User: The target is the PRC barrel domain of ribosome maturation factor RimM from Mycobacterium marinum.

Target sequence: EPDTYYDHQLEGLRVRTTAGQDVGVVAEVLHTGAGELLAVKCDSGEVLVPFVGAIVTSVSLDDRILEIDPPDGL

Starting antibody Fv: VH: EVQLVQSGAEVKKPGESLKISCKGSGYTFTDYFIGWVRQMPGKGLEWMGIIDPYSSQTRYSPSFQGQVTISADKSITTAYLQWSSLKASDTAMYYCARIDFTMFNFKPDLWGQGTLVTVSS VL: DIVMTQTPLSSPVTLGQPASISCRSSQSLDFPGLTARLSWLQQRPGQPPRLLIYEVSKRASGVPDRFSGSGAGTDFTLKISRVEAEDVGVYYCMQAKYYPLTFGGGTKVEIK

This is the structural model for those sequences.
């Protein structure tokens, strides 16, 4: 998840948890002074997910899937 | 001291433009989102939108999309809320808040003192 | 948008007695691996809002331990164990899981 991805490569990826639960689809990448956030579109709105290795466990551009394991209690 | 200081109260007429400000100090301005909150007289709080001052990317709540413009100038650590044509229904208290977004903690941990905007003929 | 519904709308309380405020979300705020992003704000008369509780139960800096939060899913509660005169004001829940961020309608705590 280092700086090897362009925004358009991440936009459109399906997001799911490591347990297999669908979260939504990456609609936008937000660039902040502290790093990147993914705006993940779902039925109830958008979930903002930090694009960091502690949370994003894999990115497959071939499968169009981005996997997350969000830290408990954070 | 860490603070958000907003511009002073405004008395305006319908159709006039207005830009109010929120200056952050005592912290790294670009490390946090700034959000704007409306409180109509006697009513609760409503998020209007947020801005990332680093990139100037904004996200508006749907009912405020197209109604106001949120912007920031990071060189002077200031966020803005502006109307091109005020309506009487824009009469409200407007707050800015700093939003800590690290590690999923989108929490408004610092608030400006508020700017009262009165729009009347 | 996620609708946050608070009850009661007004809570008159005798000094030193407990107060309990309920907040219900229109969608579950549960997310795998995360504590729900549910916060409570206090707005004293004539003042801006102040963050009291974040992540359901974590007290913000400087918030007395008489304030506590609990809940999960769609149902959340703020409790004040012993109401003091300085606790008068309006309390808002706020969800931060989904954008746009949304507030509950507020609960006024007042001394009777």
């Amino acid at each position: 998840e280092p700086d090897t991805y362009y925004d358009h490569q991440l936009e459109g990826l399906r997001v799911r948890t490591t347990a297999g639960q669908d979260v939504g689809v990456v609609a936008e990448v937000l660039h902040t002074g502290a790093g990147e956030l993914l705006a993940v579109k779902c039925d109830s709105g958008e979930v903002l997910v930090p694009f960091v290795g502690a949370i994003v466990t894999s990115v497959s551009l071939d499968d169009r899937i981005l996997e997350i394991d969000p830290p408990d209690g954070l | 001291e860490v603070q958000l200081v907003q511009s002073g109260a405004e008395v305006k007429k319908p159709g006039e433009s207005l830009k109010i400000s929120c200056k952050g100090s005592g912290y790294t301005f670009t490390d946090y989102f700034i959000g704007w909150v409306r409180q109509m007289p006697g009513k609760g709080l409503e998020w209007m939108g947020i801005i990332d001052p680093y990139s100037s990317q904004t996200r508006y709540s749907p009912s405020f999309q197209g109604q106001v413009t949120i912007s920031a100038d990071k060189s002077i650590t200031t966020a803005y809320l502006q109307w091109s044509s005020l309506k009487a229904s824009d009469t409200a208290m407007y707050y800015c808040a700093r939003i800590d977004f690290t590690m999923f903690n989108f929490k408004p941990d610092l608030w400006g003192q508020g700017t009262l905007v009165t729009v009347s003929s | 948008d996620i609708v946050m519904t608070q009850t009661p709308l007004s809570s008159p309380v005798t000094l030193g007695q407990p107060a309990s405020i309920s907040c219900r979300s229109s969608q579950s705020l549960d997310f795998p691996g995360l504590t729900a992003r549910l916060s409570w704000l206090q707005q004293r008369p004539g003042q801006p809002p102040r963050l009291l509780i974040y992540e359901v139960s974590k007290r913000a800096s400087g918030v007395p331990d008489r304030f506590s939060g609990s809940g999960a899913g769609t149902d959340f509660t703020l409790k004040i164990s012993r109401v003091e005169a300085e606790d008068v004001g309006v309390y808002y829940c706020m969800q931060a899981k989904y954008y746009p961020l949304t507030f509950g309608g507020g609960t006024k705590v007042e001394i009777k």

Model: All structures and binding effects here come from computation rather than experiment.

User: Numbering each chain sequentially, with H: for heavy, L: for light and no prefix for the target, what does L:Y98F in CDR-L3 do?

Model: The modelled interaction stays about the same, so the start remains the current lead. The mutation removes a hydroxyl from the ring, but neither version is placed reliably enough to compare contacts.

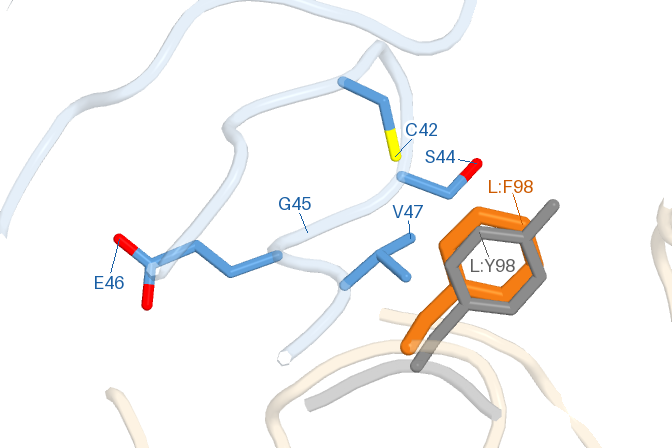
L:Y98F near C42, S44 and V47, with the old side chain gray, the new one orange and target residues blue. Here and below, any dashes link polar atoms that lie close in one sampled model; the text goes by what most predictions agree on, which may be fewer bonds.

User: What about L:P32L in CDR-L1?

Model: The modelled interaction gets stronger, and this becomes the current lead. With proline the binding position is uncertain, whereas leucine settles against V23 and P70. Its longer hydrophobic side chain probably suits that nonpolar patch, and removing proline may also free the loop.

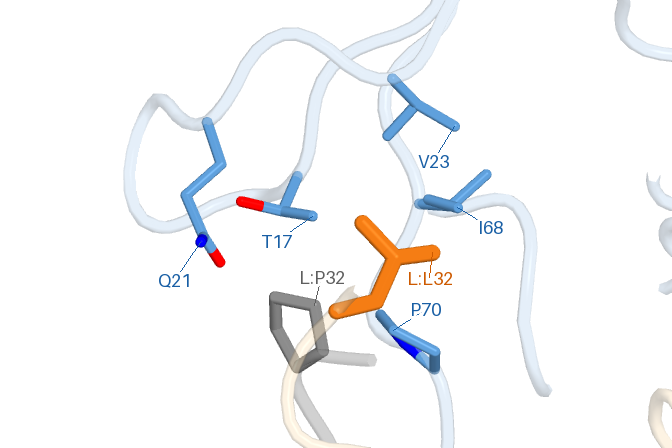
L:P32L with V23, I68 and P70.

User: How does H:R59Y in CDR-H2 fare?

Model: It makes the modelled interaction much weaker. Arginine forms salt bridges with E28 and E46, while the tyrosine variant has no dependable placement. A neutral ring presumably cannot replace a positive charge between two acids.

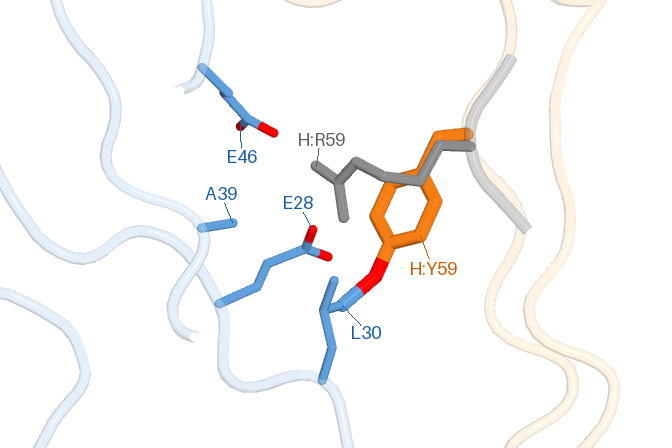
H:R59Y with E28, L30 and E46.

User: And L:L34H in CDR-L1?

Model: The predicted interaction weakens. Leucine rests against D72, but with the more polar histidine the complex is too uncertain for contacts to explain the loss.

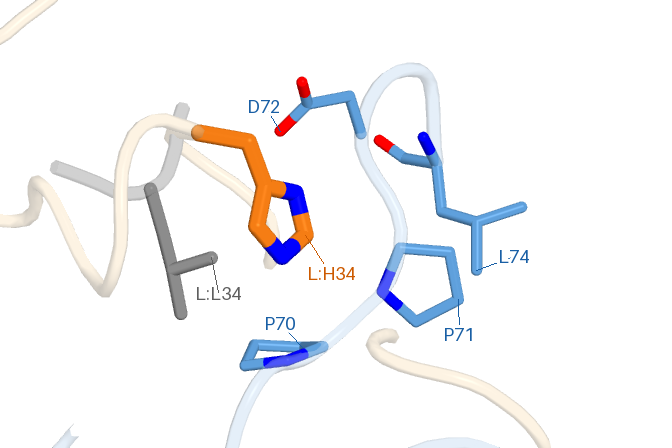
L:L34H beside P70, P71, D72 and L74.

User: What happens with H:M103N in CDR-H3?

Model: This step gives a weaker modelled interaction. Methionine lies against I55, P71 and L74, a hydrophobic patch that the shorter, polar asparagine seems unable to hold. Neighbouring contacts shift too: H:F101 trades L48 for A34, and H:F104 trades V47 and L48 for P50.

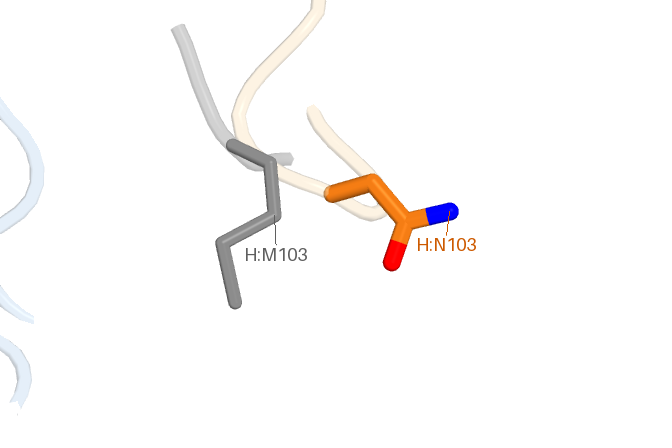
H:M103N, with the old binder overlaid on the new pose and no target residue near enough to draw.

User: What does L:L34R do?

Model: The modelled interaction comes out weaker. Arginine touches P70 and P71 instead of leucine's partner, D72. Elsewhere H:Y54 gains H31, but H:F104 loses V47, and H:Q57 loses both L30 and its hydrogen bond to the H31 backbone. The cost may lie in this wider rearrangement.

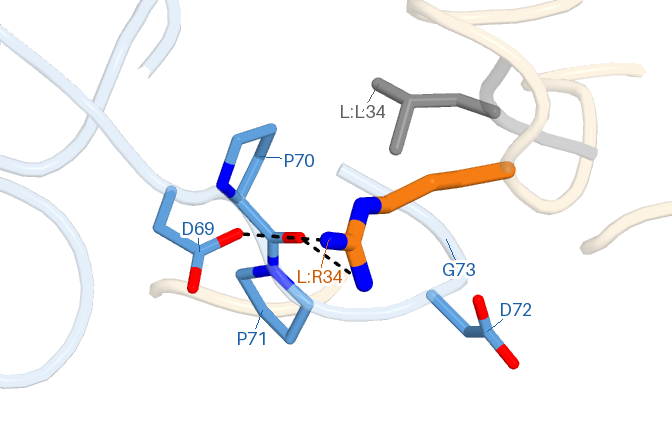
L:L34R near P70, P71 and D72.

User: How about H:M103W?

Model: Predicted binding gets weaker. Methionine's fit against I55, P71 and L74 gives way to an uncertain complex. Tryptophan is hydrophobic too, but may be too bulky and rigid here.

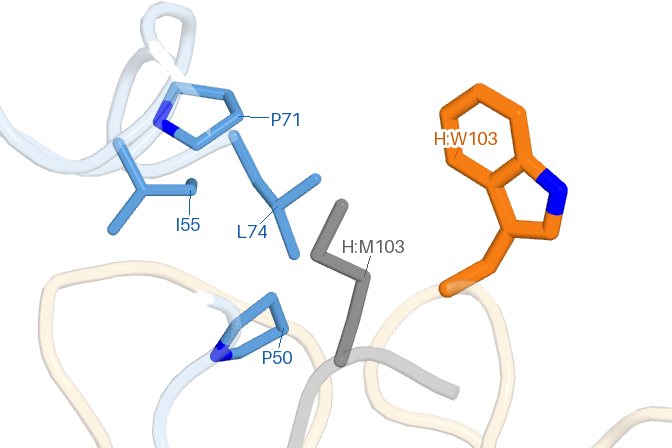
H:M103W with P50, I55, P71 and L74.

User: And H:R59V?

Model: The modelled interaction weakens sharply, and the antibody can no longer be placed reliably. Valine is short and uncharged, so the likely cause is again the missing salt bridges to E28 and E46.

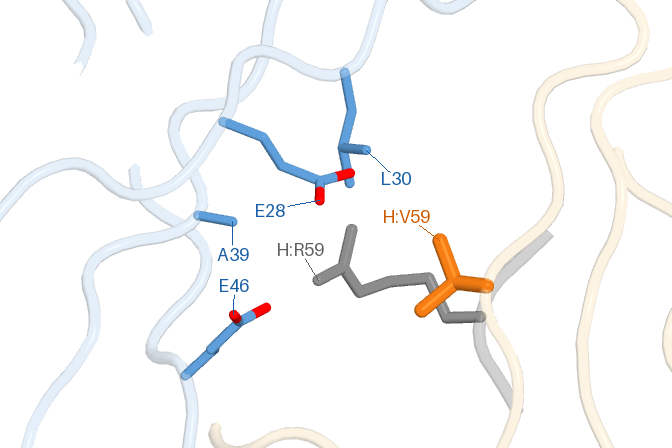
H:R59V near E28, L30 and E46.

User: What comes of H:D52S in CDR-H2?

Model: The modelled interaction gets much stronger, and the mutation joins L:P32L in the current lead. Aspartate only leans on T32, whereas serine hydrogen-bonds to the H31 backbone. H:T30 and H:D31 also gain hydrogen bonds to the backbones of G33 and A34, respectively, though H:F104 loses V47, L48 and V49. A small, neutral side chain plausibly lets this stretch of the target nestle closer.

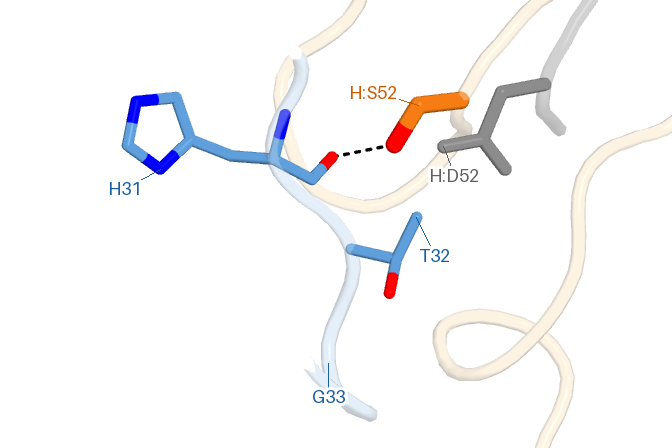
H:D52S beside H31, T32 and G33.

User: From there, what does L:G33I in CDR-L1 do?

Model: Predicted binding is essentially unchanged, so glycine stays. It grazes P70, P71 and D72, while isoleucine sits against P70. H:Q57 also loses its hydrogen bond to E28, with no evident net cost.

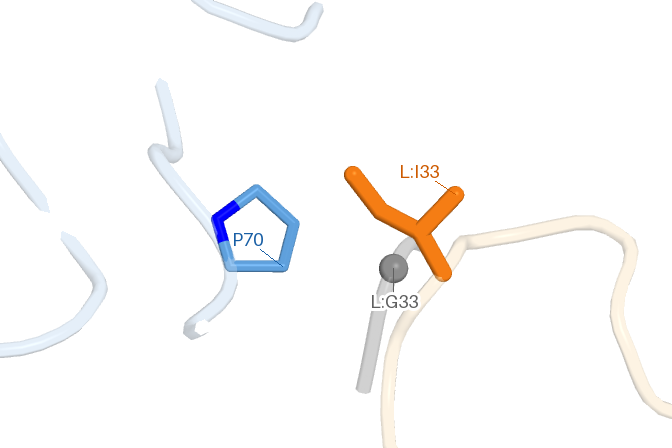
L:G33I next to P70.

User: What does H:M103N do in this background?

Model: This time the modelled interaction holds level, and the current lead keeps methionine. Asparagine again finds no lasting contact, but methionine now only brushes P50, so there is probably little to lose. The same mutation can cost more or less depending on how the rest of the binder sits.

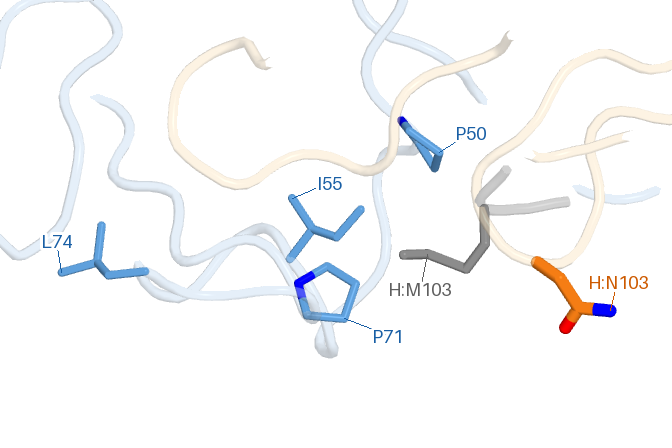
H:M103N with P50, I55, P71 and L74.

User: How does H:R59N turn out?

Model: The modelled interaction is far weaker. Arginine's two salt bridges and its contact with L30 shrink to a hydrogen bond from asparagine to E46, and H:Q57 lets go of E28. Polarity alone apparently cannot substitute for charge and reach.

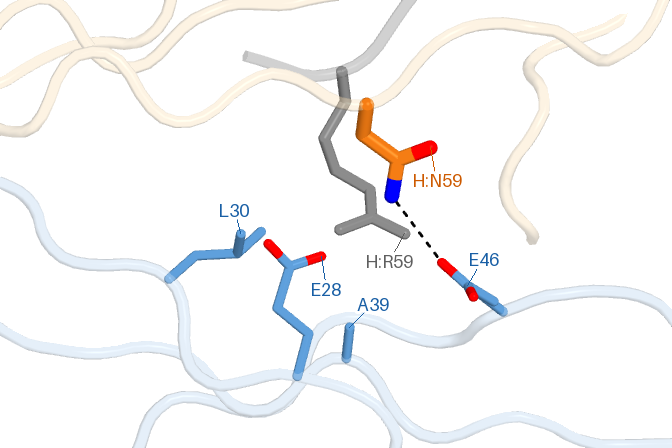
H:R59N with E28, L30 and E46.

User: And L:G33N?

Model: There is no real change in predicted binding, and the mutation is not kept. Glycine's faint contacts give way to a backbone-to-backbone hydrogen bond with G73. H:F104 gains P71 while H:Q57 loses its bond to E28, so the changes may offset one another.

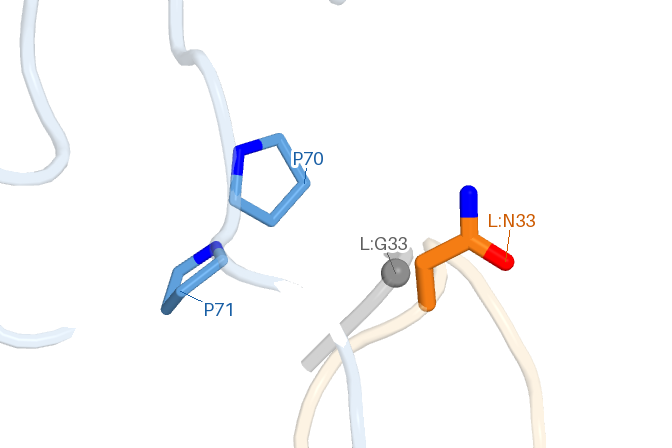
L:G33N near P70 and P71.

User: What about H:Q57M in CDR-H2?

Model: It weakens the modelled interaction. Glutamine touches L30 and hydrogen-bonds to E28 and the backbones of V29 and H31. Methionine lies against E28 and L30 but has no amide to make those bonds, which likely explains the loss.

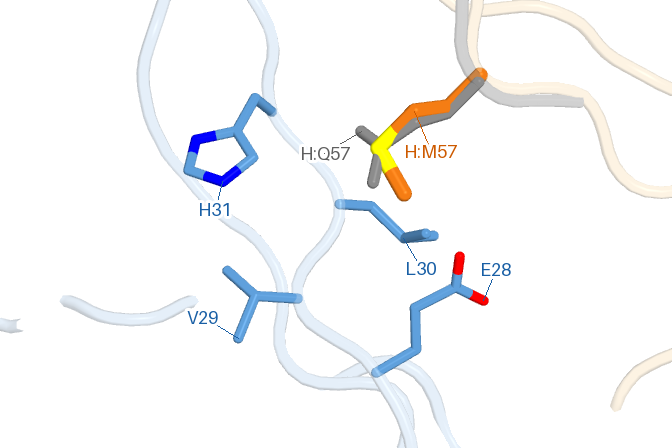
H:Q57M alongside E28, V29, L30 and H31.

User: And H:Q57W?

Model: The modelled interaction gets much weaker. Tryptophan contacts E28 and L30 and still hydrogen-bonds to E28, but the bonds to V29 and H31 are gone. Both replacements thus suggest that the backbone bonds matter most, with the ring's bulk perhaps adding a penalty.

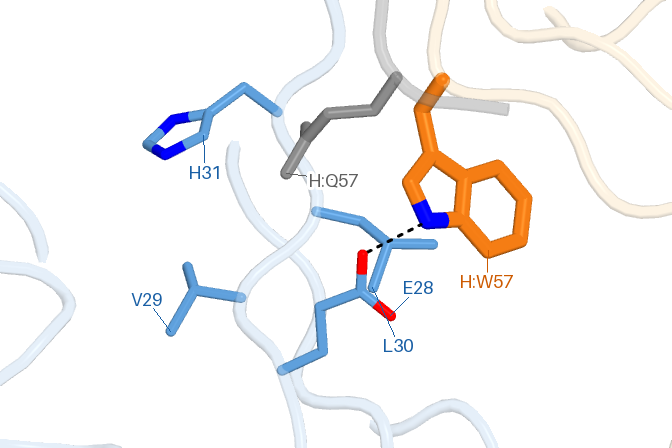
H:Q57W alongside E28, V29, L30 and H31.

User: What does H:Y54Q do in the same loop?

Model: Predicted binding is about as strong as before, so tyrosine remains. The ring covers H31, T32 and G33, and glutamine keeps the latter two. Added packing by H:R59 and H:F104 may make up the difference.

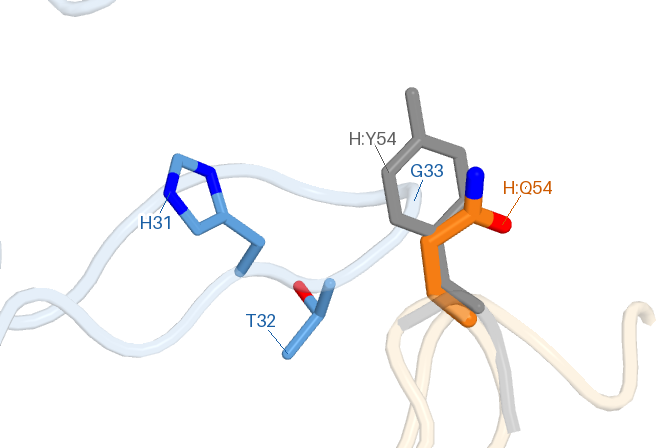
H:Y54Q with H31, T32 and G33.

User: How about L:Y99L in CDR-L3?

Model: This step strengthens the modelled interaction and is carried into the current lead. Both residues make a backbone-to-backbone hydrogen bond with E46, but leucine also reaches L48, where its branched, nonpolar shape probably fits better. Elsewhere L:L34 gains L74, and H:R59 adds packing against E28.

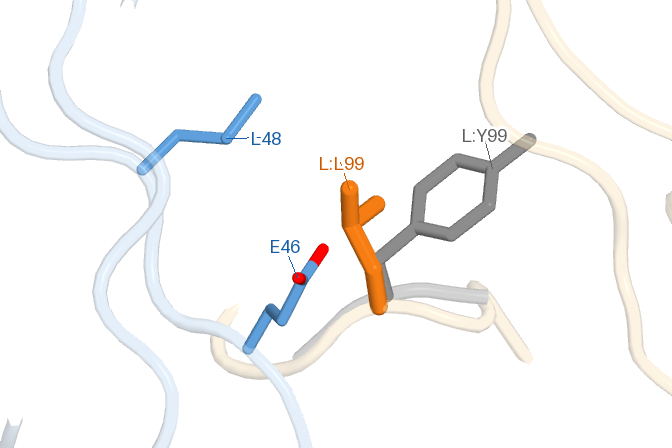
L:Y99L beside E46 and L48.

User: And L:Q27Y in CDR-L1?

Model: The modelled interaction is much the same, so the current lead stands. Glutamine's hydrogen bond to S44 becomes a packing contact from tyrosine, while L:L32 loses I68 and L:L34 loses L74. The contacts do not show why those losses are tolerated.

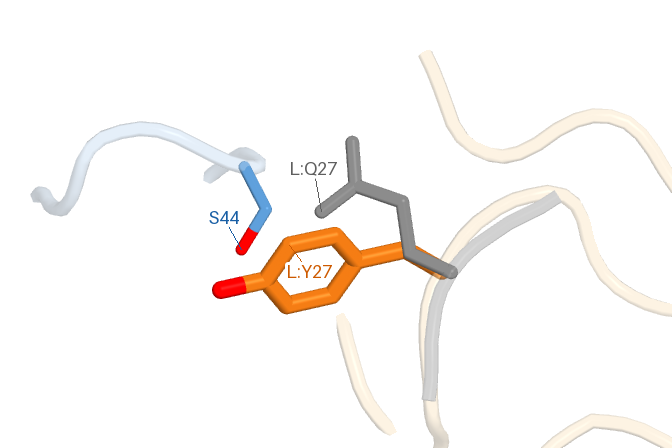
L:Q27Y next to S44.

User: Which design ranks highest overall?

Model: The one carrying L:P32L, H:D52S and L:Y99L. Its modelled interaction is much stronger than that of the start, and its interface is confidently predicted.

Its sequence: VH: EVQLVQSGAEVKKPGESLKISCKGSGYTFTDYFIGWVRQMPGKGLEWMGIISPYSSQTRYSPSFQGQVTISADKSITTAYLQWSSLKASDTAMYYCARIDFTMFNFKPDLWGQGTLVTVSS VL: DIVMTQTPLSSPVTLGQPASISCRSSQSLDFLGLTARLSWLQQRPGQPPRLLIYEVSKRASGVPDRFSGSGAGTDFTLKISRVEAEDVGVYYCMQAKYLPLTFGGGTKVEIK

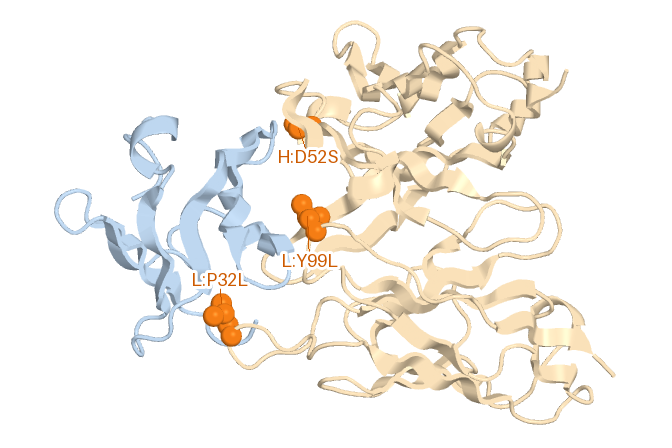
The whole final complex, with the target pale blue, the binder pale orange and side chains that differ from the start as orange spheres.

User: What does this target want from a binder?

Model: The predictions favor a precise polar fit from CDR-H2: arginine at H:59 to pair with E28 and E46, glutamine at H:57 to bond with the V29 and H31 backbones, and a small, neutral serine at H:52 beside H31.

Around that, they favor aliphatic side chains: leucine at L:32 against I68 and P70, at L:99 against L48 and at L:34 near L74. Methionine at H:103 meets I55 and P71, though its value depends on the background. H:F33, H:F101, H:F104 and L:F31 also cover nonpolar surface, but no mutation tests them.

The predictions argue against neutral replacements at H:59, hydrophobic ones at H:57, aspartate at H:52, proline at L:32, histidine or arginine at L:34, and tryptophan at H:103. The mutations tried at L:27, L:33 and H:54 make little computed difference, as does L:Y98F, which is judged only in the uncertain starting complex.